User: The target is a transcription factor from Seminavis robusta. Where does this minibinder sit on it?

Target: MSNPSRAQEPAIRLPPTISLCIDAQRQRFPGLLHMVLSRASSGIDPDTEAIVSFQDHGRAFRIHNQEQFCERVLPVLFLEAMSWNDFLEQLRRFGFRRLTNAGPDQGAFYHLHFSHHQPQLAEHIVYNETEIAPLDRPGPNLALIHPTP

Starting binder: MSKAVEEVQKKFPDEPMGKAIKLIAEASENGKNEDLKYYKELLSHHIAYLEEVLEKVEKAAKEKNSEELKKKAEKYRKYLDALKELYERIEKKL

Predicted starting complex, target first:
Amino acid sequence: MSNPSRAQEPAIRLPPTISLCIDAQRQRFPGLLHMVLSRASSGIDPDTEAIVSFQDHGRAFRIHNQEQFCERVLPVLFLEAMSWNDFLEQLRRFGFRRLTNAGPDQGAFYHLHFSHHQPQLAEHIVYNETEIAPLDRPGPNLALIHPTP
Amino acid sequence: MSKAVEEVQKKFPDEPMGKAIKLIAEASENGKNEDLKYYKELLSHHIAYLEEVLEKVEKAAKEKNSEELKKKAEKYRKYLDALKELYERIEKKL
């Protein structure tokens, strides 16, 4: 059933282009990020794996090289130019956290629905415009999480 | 056959999608079947994304009679054409 008046969204803003792209990006970003990280963590793409990869348990990812991430990875994820701080803000608005837990996951990025081994969960990651928690927060102790069978 | 990809690389080499198209084109040229399937899936996501974005930009350009948005839509069309050309190139190799 098609809607002949596709949403005249009041939130669609003429120039700047990034405002027009945000809704489409909100729908595509978690899946795109997962695809890129899954390939990087598979051993097939060692150049990207040196830049960004999932932690061994698959429940968080680490950006190993910020400069190379912005140069080589961000262009695949976003239509418009994106600074490092812009990227961190997008992760925050999607509900990711940069873990403050002491131990091997400190500094890794975590979201409940972002798992290397359960890619379908990424479709449940939603963009939040209000009441957005700080990026740097503790999370669950991922060293105690067993791989799912 | 590579006309749309070449045009994007000449006109928009420093823009994110221009860089992405270059990265994908270079990686898919020498990729094995598993790599080609990955890039095909990645391209399908970008194609779907850009089709949605282009629709919104074209509608806004018409409704506001904006030359800036009209030029942006023309650029996004060139990106979309390049992505589709890469997709077709990969399909022929598979």
């Amino acid at each position: 059933m098609s809607n002949p008046s596709r949403a005249q969204e009041p939130a669609i803003r003429l120039p700047p282009t990034i405002s027009l792209c945000i809704d489409a990006q909100r729908q595509r970003f978690p899946g795109l990020l997962h695809m890129v990280l899954s390939r990087a963590s598979s051993g097939i793409d060692p150049d990207t794996e040196a830049i960004v990869s999932f932690q061994d348990h698959g429940r968080a990812f680490r950006i190993h090289n910020q400069e190379q991430f912005c140069e080589r990875v961000l262009p695949v994820l976003f239509l418009e130019a994106m600074s490092w701080n812009d990227f961190l803000e997008q992760l925050r608005r999607f509900g990711f956290r940069r873990l403050t837990n002491a131990g091997p996951d400190q500094g890794a990025f975590y979201h409940l629905h972002f798992s290397h081994h359960q890619p379908q969960l990424a479709e449940h990651i939603v963009y939040n415009e209000t009441e957005i928690a700080p990026l740097d927060r503790p999370g669950p102790n991922l060293a105690l999480i067993h791989p799912t069978p | 056959m590579s006309k749309a990809v070449e045009e994007v690389q000449k006109k928009f080499p420093d823009e994110p999608m221009g860089k992405a198209i270059k990265l994908i084109a270079e990686a898919s040229e020498n990729g094995k079947n598993e790599d080609l399937k990955y890039y095909k899936e990645l391209l399908s996501h970008h194609i779907a994304y850009l089709e949605e974005v282009l629709e919104k930009v074209e509608k806004a350009a018409k409704e506001k009679n904006s030359e800036e948005l009209k030029k942006k839509a023309e650029k996004y069309r060139k990106y979309l054409d390049a992505l589709k050309e890469l997709y077709e190139r990969i399909e022929k190799k598979l």

Advisor: It covers a helical surface including target Ala24, Arg28, Leu32, Met35, Arg39, Pro75 and Val76, plus a loop carrying Leu79 and Glu80. All structures and outcomes here are computed, so experiments might show something different.

User: What does Leu42Ala do to the binder?

Advisor: Predicted affinity decreases sharply. In binder helix 3, Leu42 rests against target Met35 and Val76, whereas alanine only grazes target Leu32 and Met35. The shorter side chain probably leaves a hydrophobic patch underfilled. The start remains the running best.

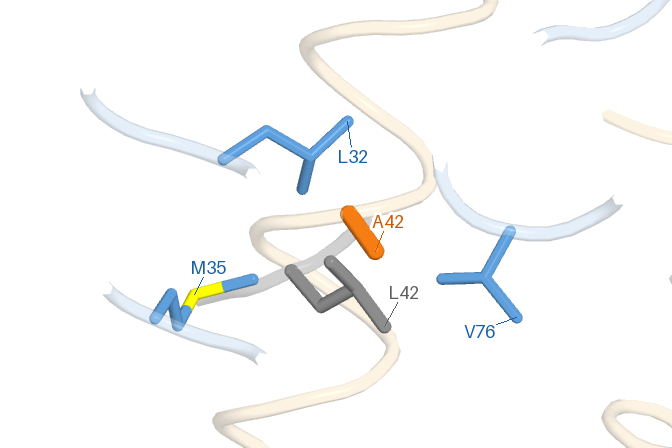
Leu42Ala, with the old side chain gray, the new one orange, and target Leu32, Met35 and Val76 blue. Each close-up shows one of several predicted models, with close polar atoms joined by dashes; the text counts only contacts that most of the models share.

User: And Tyr38Gln + Lys56Glu?

Advisor: This design greatly underperforms in silico. Both edits lie in helix 3, where Tyr38 covers target Met35 and Arg39, and Lys56 skims target Asp23. Lost aromatic packing or repulsion between acids could be responsible, but the edited binder cannot be placed reliably.

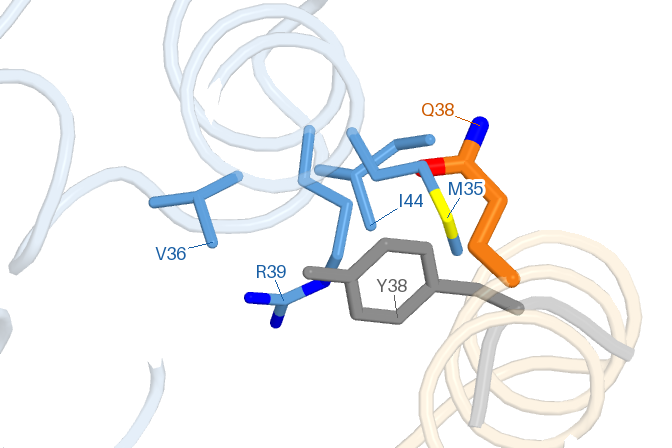
Tyr38Gln beside target Met35, Val36, Arg39 and Ile44.

User: What about Glu52Asn + Glu63Tyr?

Advisor: The modelled interaction gets weaker. In helix 3, Glu52 leans on target Ala24, which the shorter asparagine hardly reaches, and binder Val53 loses target Cys21. Position 63 makes no lasting contact either way, so position 52 is the likelier cause.

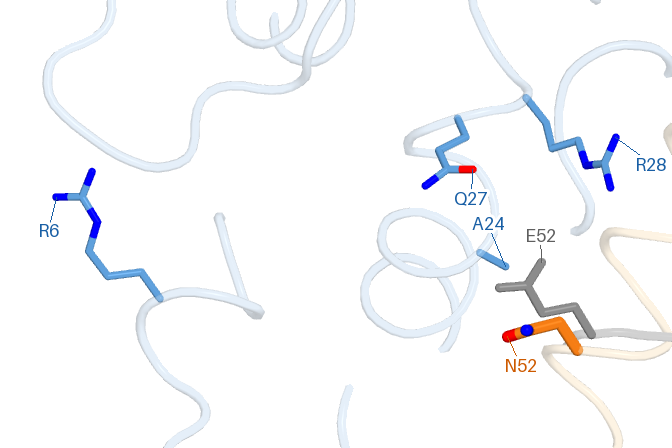
Glu52Asn near target Ala24, Gln27 and Arg28.

User: How does Met17Phe + Tyr49Phe fare?

Advisor: Predicted affinity increases, making this the running best. In helix 2, Phe17 keeps methionine's contact with target Leu79 and adds target Phe78. In helix 3, Phe49 gives up a hydrogen bond to target Gln25 but retains tyrosine's packing. Nonpolar rings plausibly suit the surface around target Leu79, though neither edit can be credited alone.

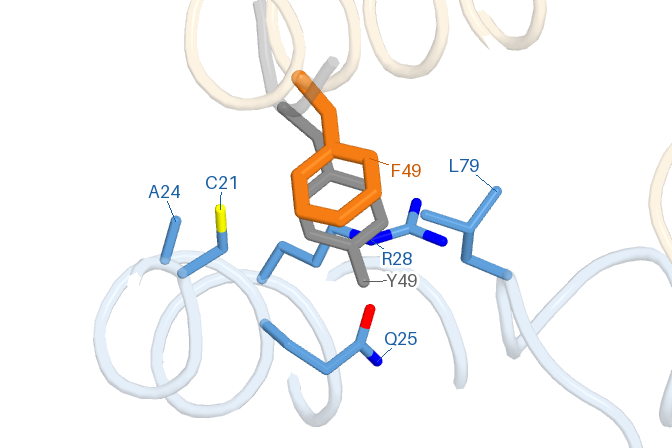
Tyr49Phe among target Ala24, Gln25, Arg28 and Leu79.

User: What happens with Leu23Lys + Arg89Lys?

Advisor: The modelled interaction gets stronger, and both edits carry forward. Leu23, in helix 2, touches target Arg72, while lysine finds no consistent partner. Position 89, in helix 4, has none before or after. Binder Pro16 and His46 also lose packing, so the contacts do not explain the gain.

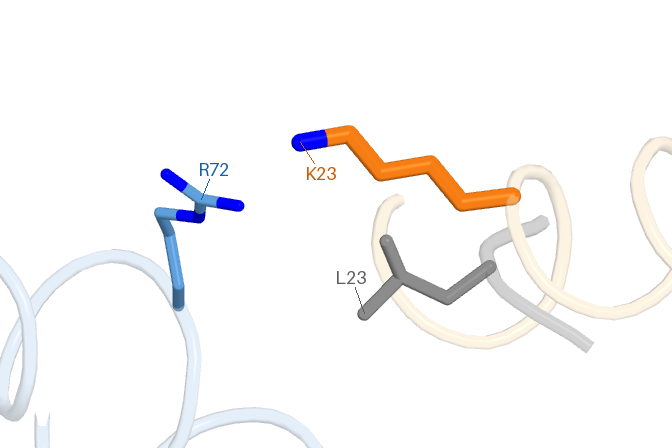
Leu23Lys with target Arg72.

User: And Phe49Tyr + Lys56Arg?

Advisor: Predicted affinity decreases markedly. Tyr49 trades target Arg28 for Ala24 and Gln25, and Arg56 gains packing on target Leu20 and a salt bridge to Asp23. However, the binder shifts: its Phe17 leaves target Leu79, and its Ala20 leaves target Pro75 and Val76. Those hydrophobic losses may outweigh the new charge pair.

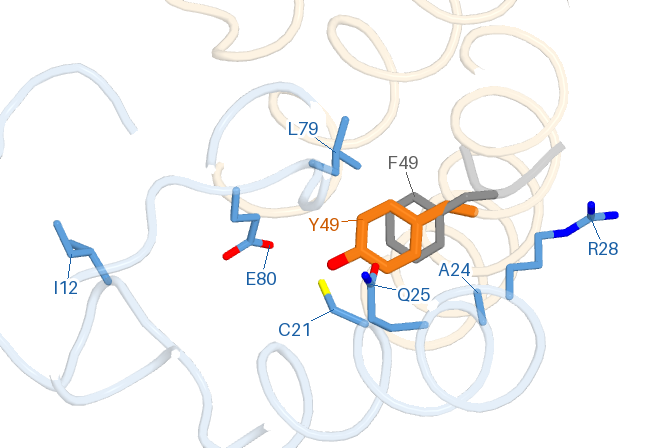
Phe49Tyr near target Ala24, Gln25, Arg28 and Leu79.

User: What about Phe17Gln + Leu69Ile?

Advisor: It underperforms the running best in silico. Gln17 replaces ring packing against target Leu79 with a hydrogen bond to its backbone, and Ile69, in helix 4, newly reaches target Thr17. Despite other added contacts, binder Ala20 loses target Pro75. A polar bond may be a poor substitute for the ring, although the edits are not separated.

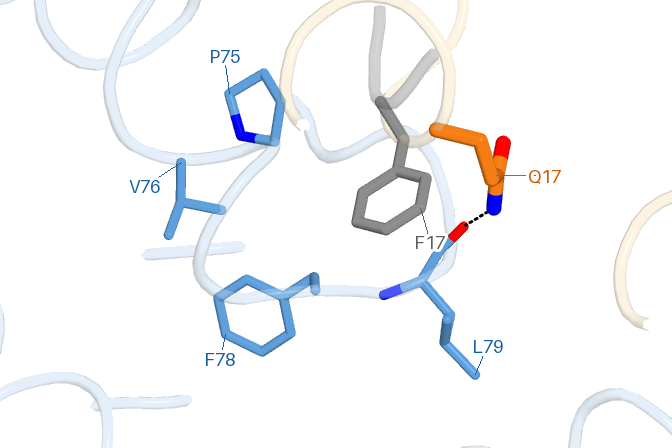
Phe17Gln beside target Pro75, Val76, Phe78 and Leu79.

User: What does Leu42Glu + Phe49Glu do?

Advisor: The modelled interaction gets much weaker, and no dependable bound arrangement emerges. Binder Leu42 normally meets target Met35 and Val76, and binder Phe49 meets target Arg28 and Leu79. Burying charges against these mostly nonpolar partners is probably costly.

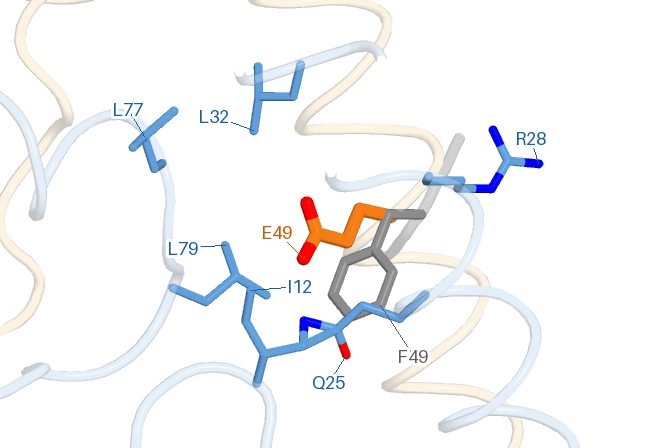
Phe49Glu, overlaid on the earlier design's pose, with target Arg28, Leu32 and Leu79.

User: And Glu68Gln + Tyr76His?

Advisor: There is a large decrease in predicted affinity. In helix 4, Tyr76 lies against target Leu79 and hydrogen-bonds to target Glu80, and histidine keeps neither contact. Binder Phe17 and Ala20 lose packing too. Position 68, in the same helix, has no stable partner either way, which points toward the lost tyrosine.

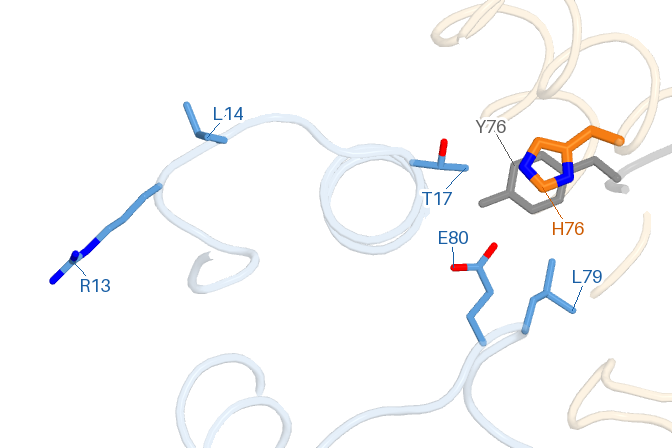
Tyr76His near target Thr17, Leu79 and Glu80.

User: How does Val53Ala fare?

Advisor: It outperforms the running best in silico and replaces it. In helix 3, valine contacts target Cys21, while alanine merely brushes target Ala24 and Leu79. Yet binder Ala48, Phe49 and Val57 gain contacts with target Arg28, Leu32 and Leu20, respectively. Less bulk here may let the helix settle more snugly.

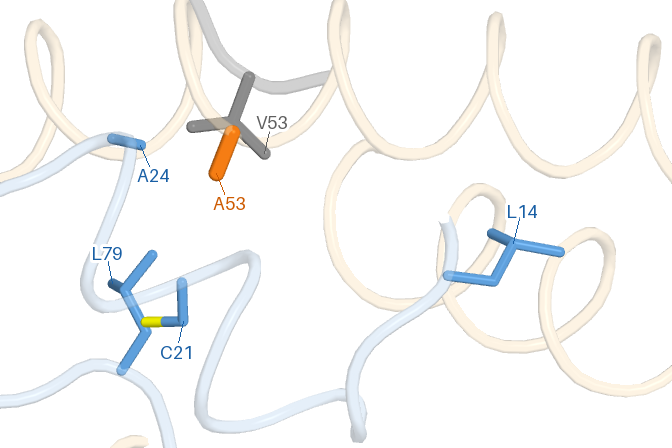
Val53Ala among target Cys21, Ala24 and Leu79.

User: What about Tyr39Trp + Leu50Val?

Advisor: Predicted affinity is essentially unchanged, so neither edit is kept. In helix 3, either ring at position 39 only skims target Arg39, and Val50 loosens leucine's contact with target Leu79. As the binder shifts, its Phe17 moves from target Leu79 to Val76, and its Lys19 forms a salt bridge with target Glu71. Gains and losses may cancel.

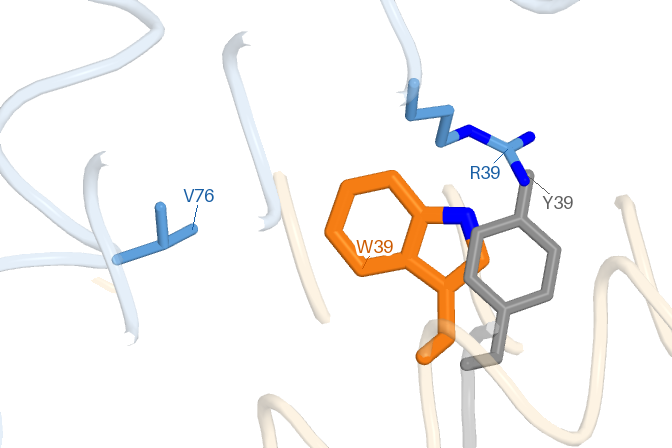
Tyr39Trp beside target Arg39 and Val76.

User: And Phe49Tyr + Tyr76Leu?

Advisor: The modelled interaction gets far weaker. Tyr49 exchanges target Arg28 and Leu32 for Cys21, Ala24 and Leu79. Leu76 loses tyrosine's packing on the target loop and its hydrogen bond to target Glu80, whose salt bridge with binder Lys75 also disappears. Either edit could contribute.

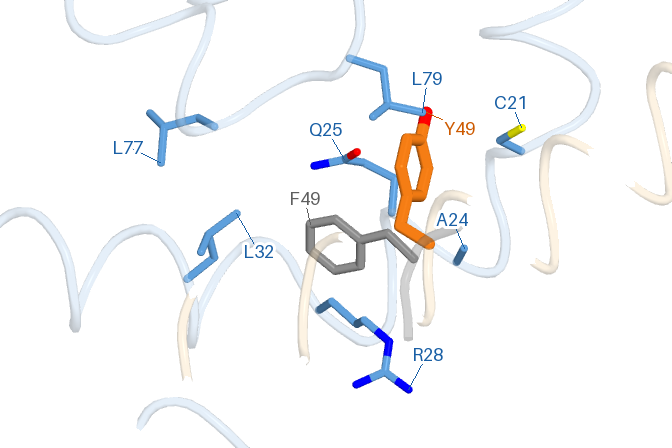
Phe49Tyr with target Cys21, Gln25, Arg28 and Leu32.

User: What does Phe17Tyr do?

Advisor: Predicted affinity decreases steeply. Both rings lie against target Leu79, so the contacts offer no explanation. Perhaps the added hydroxyl is costly to bury in nonpolar surroundings.

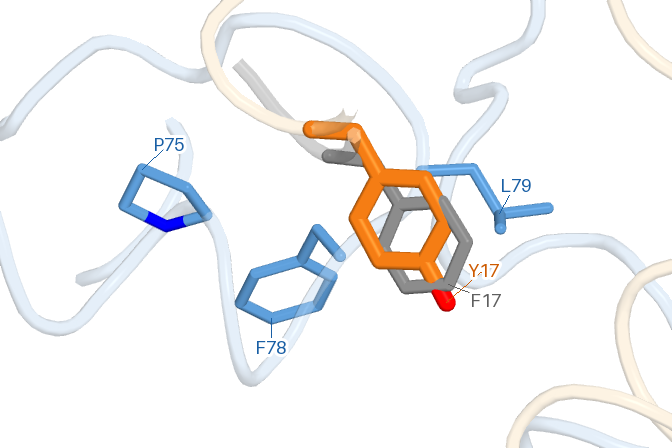
Phe17Tyr near target Pro75, Phe78 and Leu79.

User: How about Ala20Phe + Tyr38Arg?

Advisor: In silico, it underperforms by a wide margin, with no trustworthy placement on the target. Ala20, in helix 2, fits against target Pro75 and Val76, where phenylalanine may be too bulky. Arg38 removes the ring covering target Met35 and Arg39 and may repel the latter.

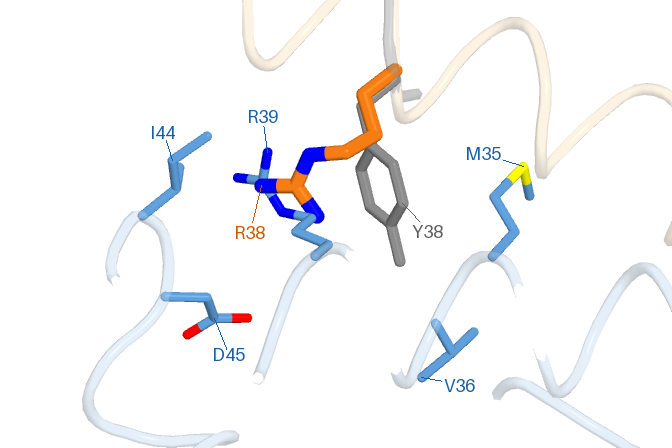
Tyr38Arg, overlaid on the earlier design's pose, with target Met35, Arg39 and Asp45.

User: And Phe17Leu + Lys64Met?

Advisor: The modelled interaction gets much weaker. Leu17 still meets target Leu79, but binder Ala20 loses target Pro75 and Val76. Position 64, in helix 3, makes no persistent contact with either side chain. This suggests that shape matters at position 17 as well as hydrophobicity.

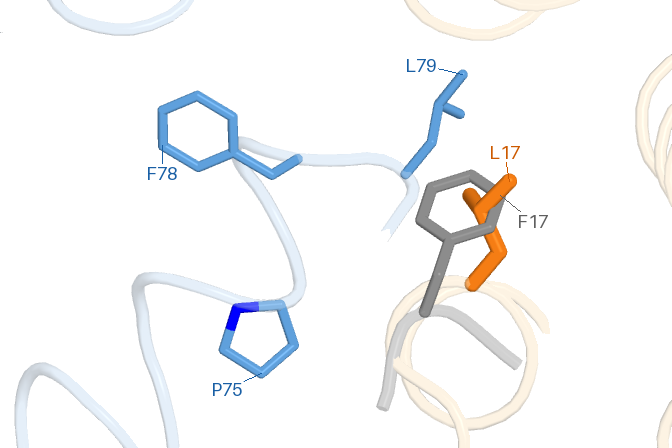
Phe17Leu beside target Pro75, Phe78 and Leu79.

User: Which design is best overall?

Advisor: The one carrying Met17Phe + Leu23Lys + Tyr49Phe + Val53Ala + Arg89Lys. It far outperforms the start in silico, and its interface is predicted with confidence.

Final binder: MSKAVEEVQKKFPDEPFGKAIKKIAEASENGKNEDLKYYKELLSHHIAFLEEALEKVEKAAKEKNSEELKKKAEKYRKYLDALKELYEKIEKKL

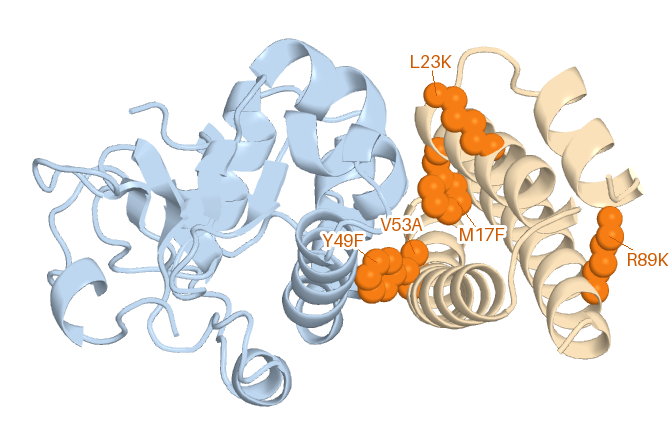
The final complex, with the target pale blue, the binder pale orange, and side chains that differ from the start as orange spheres.

User: What does this target want from a binder?

Advisor: The predictions favor closely fitted hydrophobic packing. Single edits give the clearest support: leucine over alanine at binder position 42, against target Met35 and Val76; phenylalanine over tyrosine at 17, against target Leu79; and alanine over valine at 53.

Paired edits suggest, less firmly, keeping binder Ala20 small, Tyr38 aromatic, Phe49 without a hydroxyl, Glu52 long enough to reach target Ala24, and Tyr76 able to hydrogen-bond to target Glu80. The final model also has salt bridges from binder Asp35 to target Arg39, and from binder Lys72 and Lys75 to target Glu80, though no edit tests those binder residues.

The predictions disfavor polar or charged replacements in the hydrophobic patches, and changes that pull binder Ala20 away from both Pro75 and Val76 of the target, even when new contacts appear elsewhere.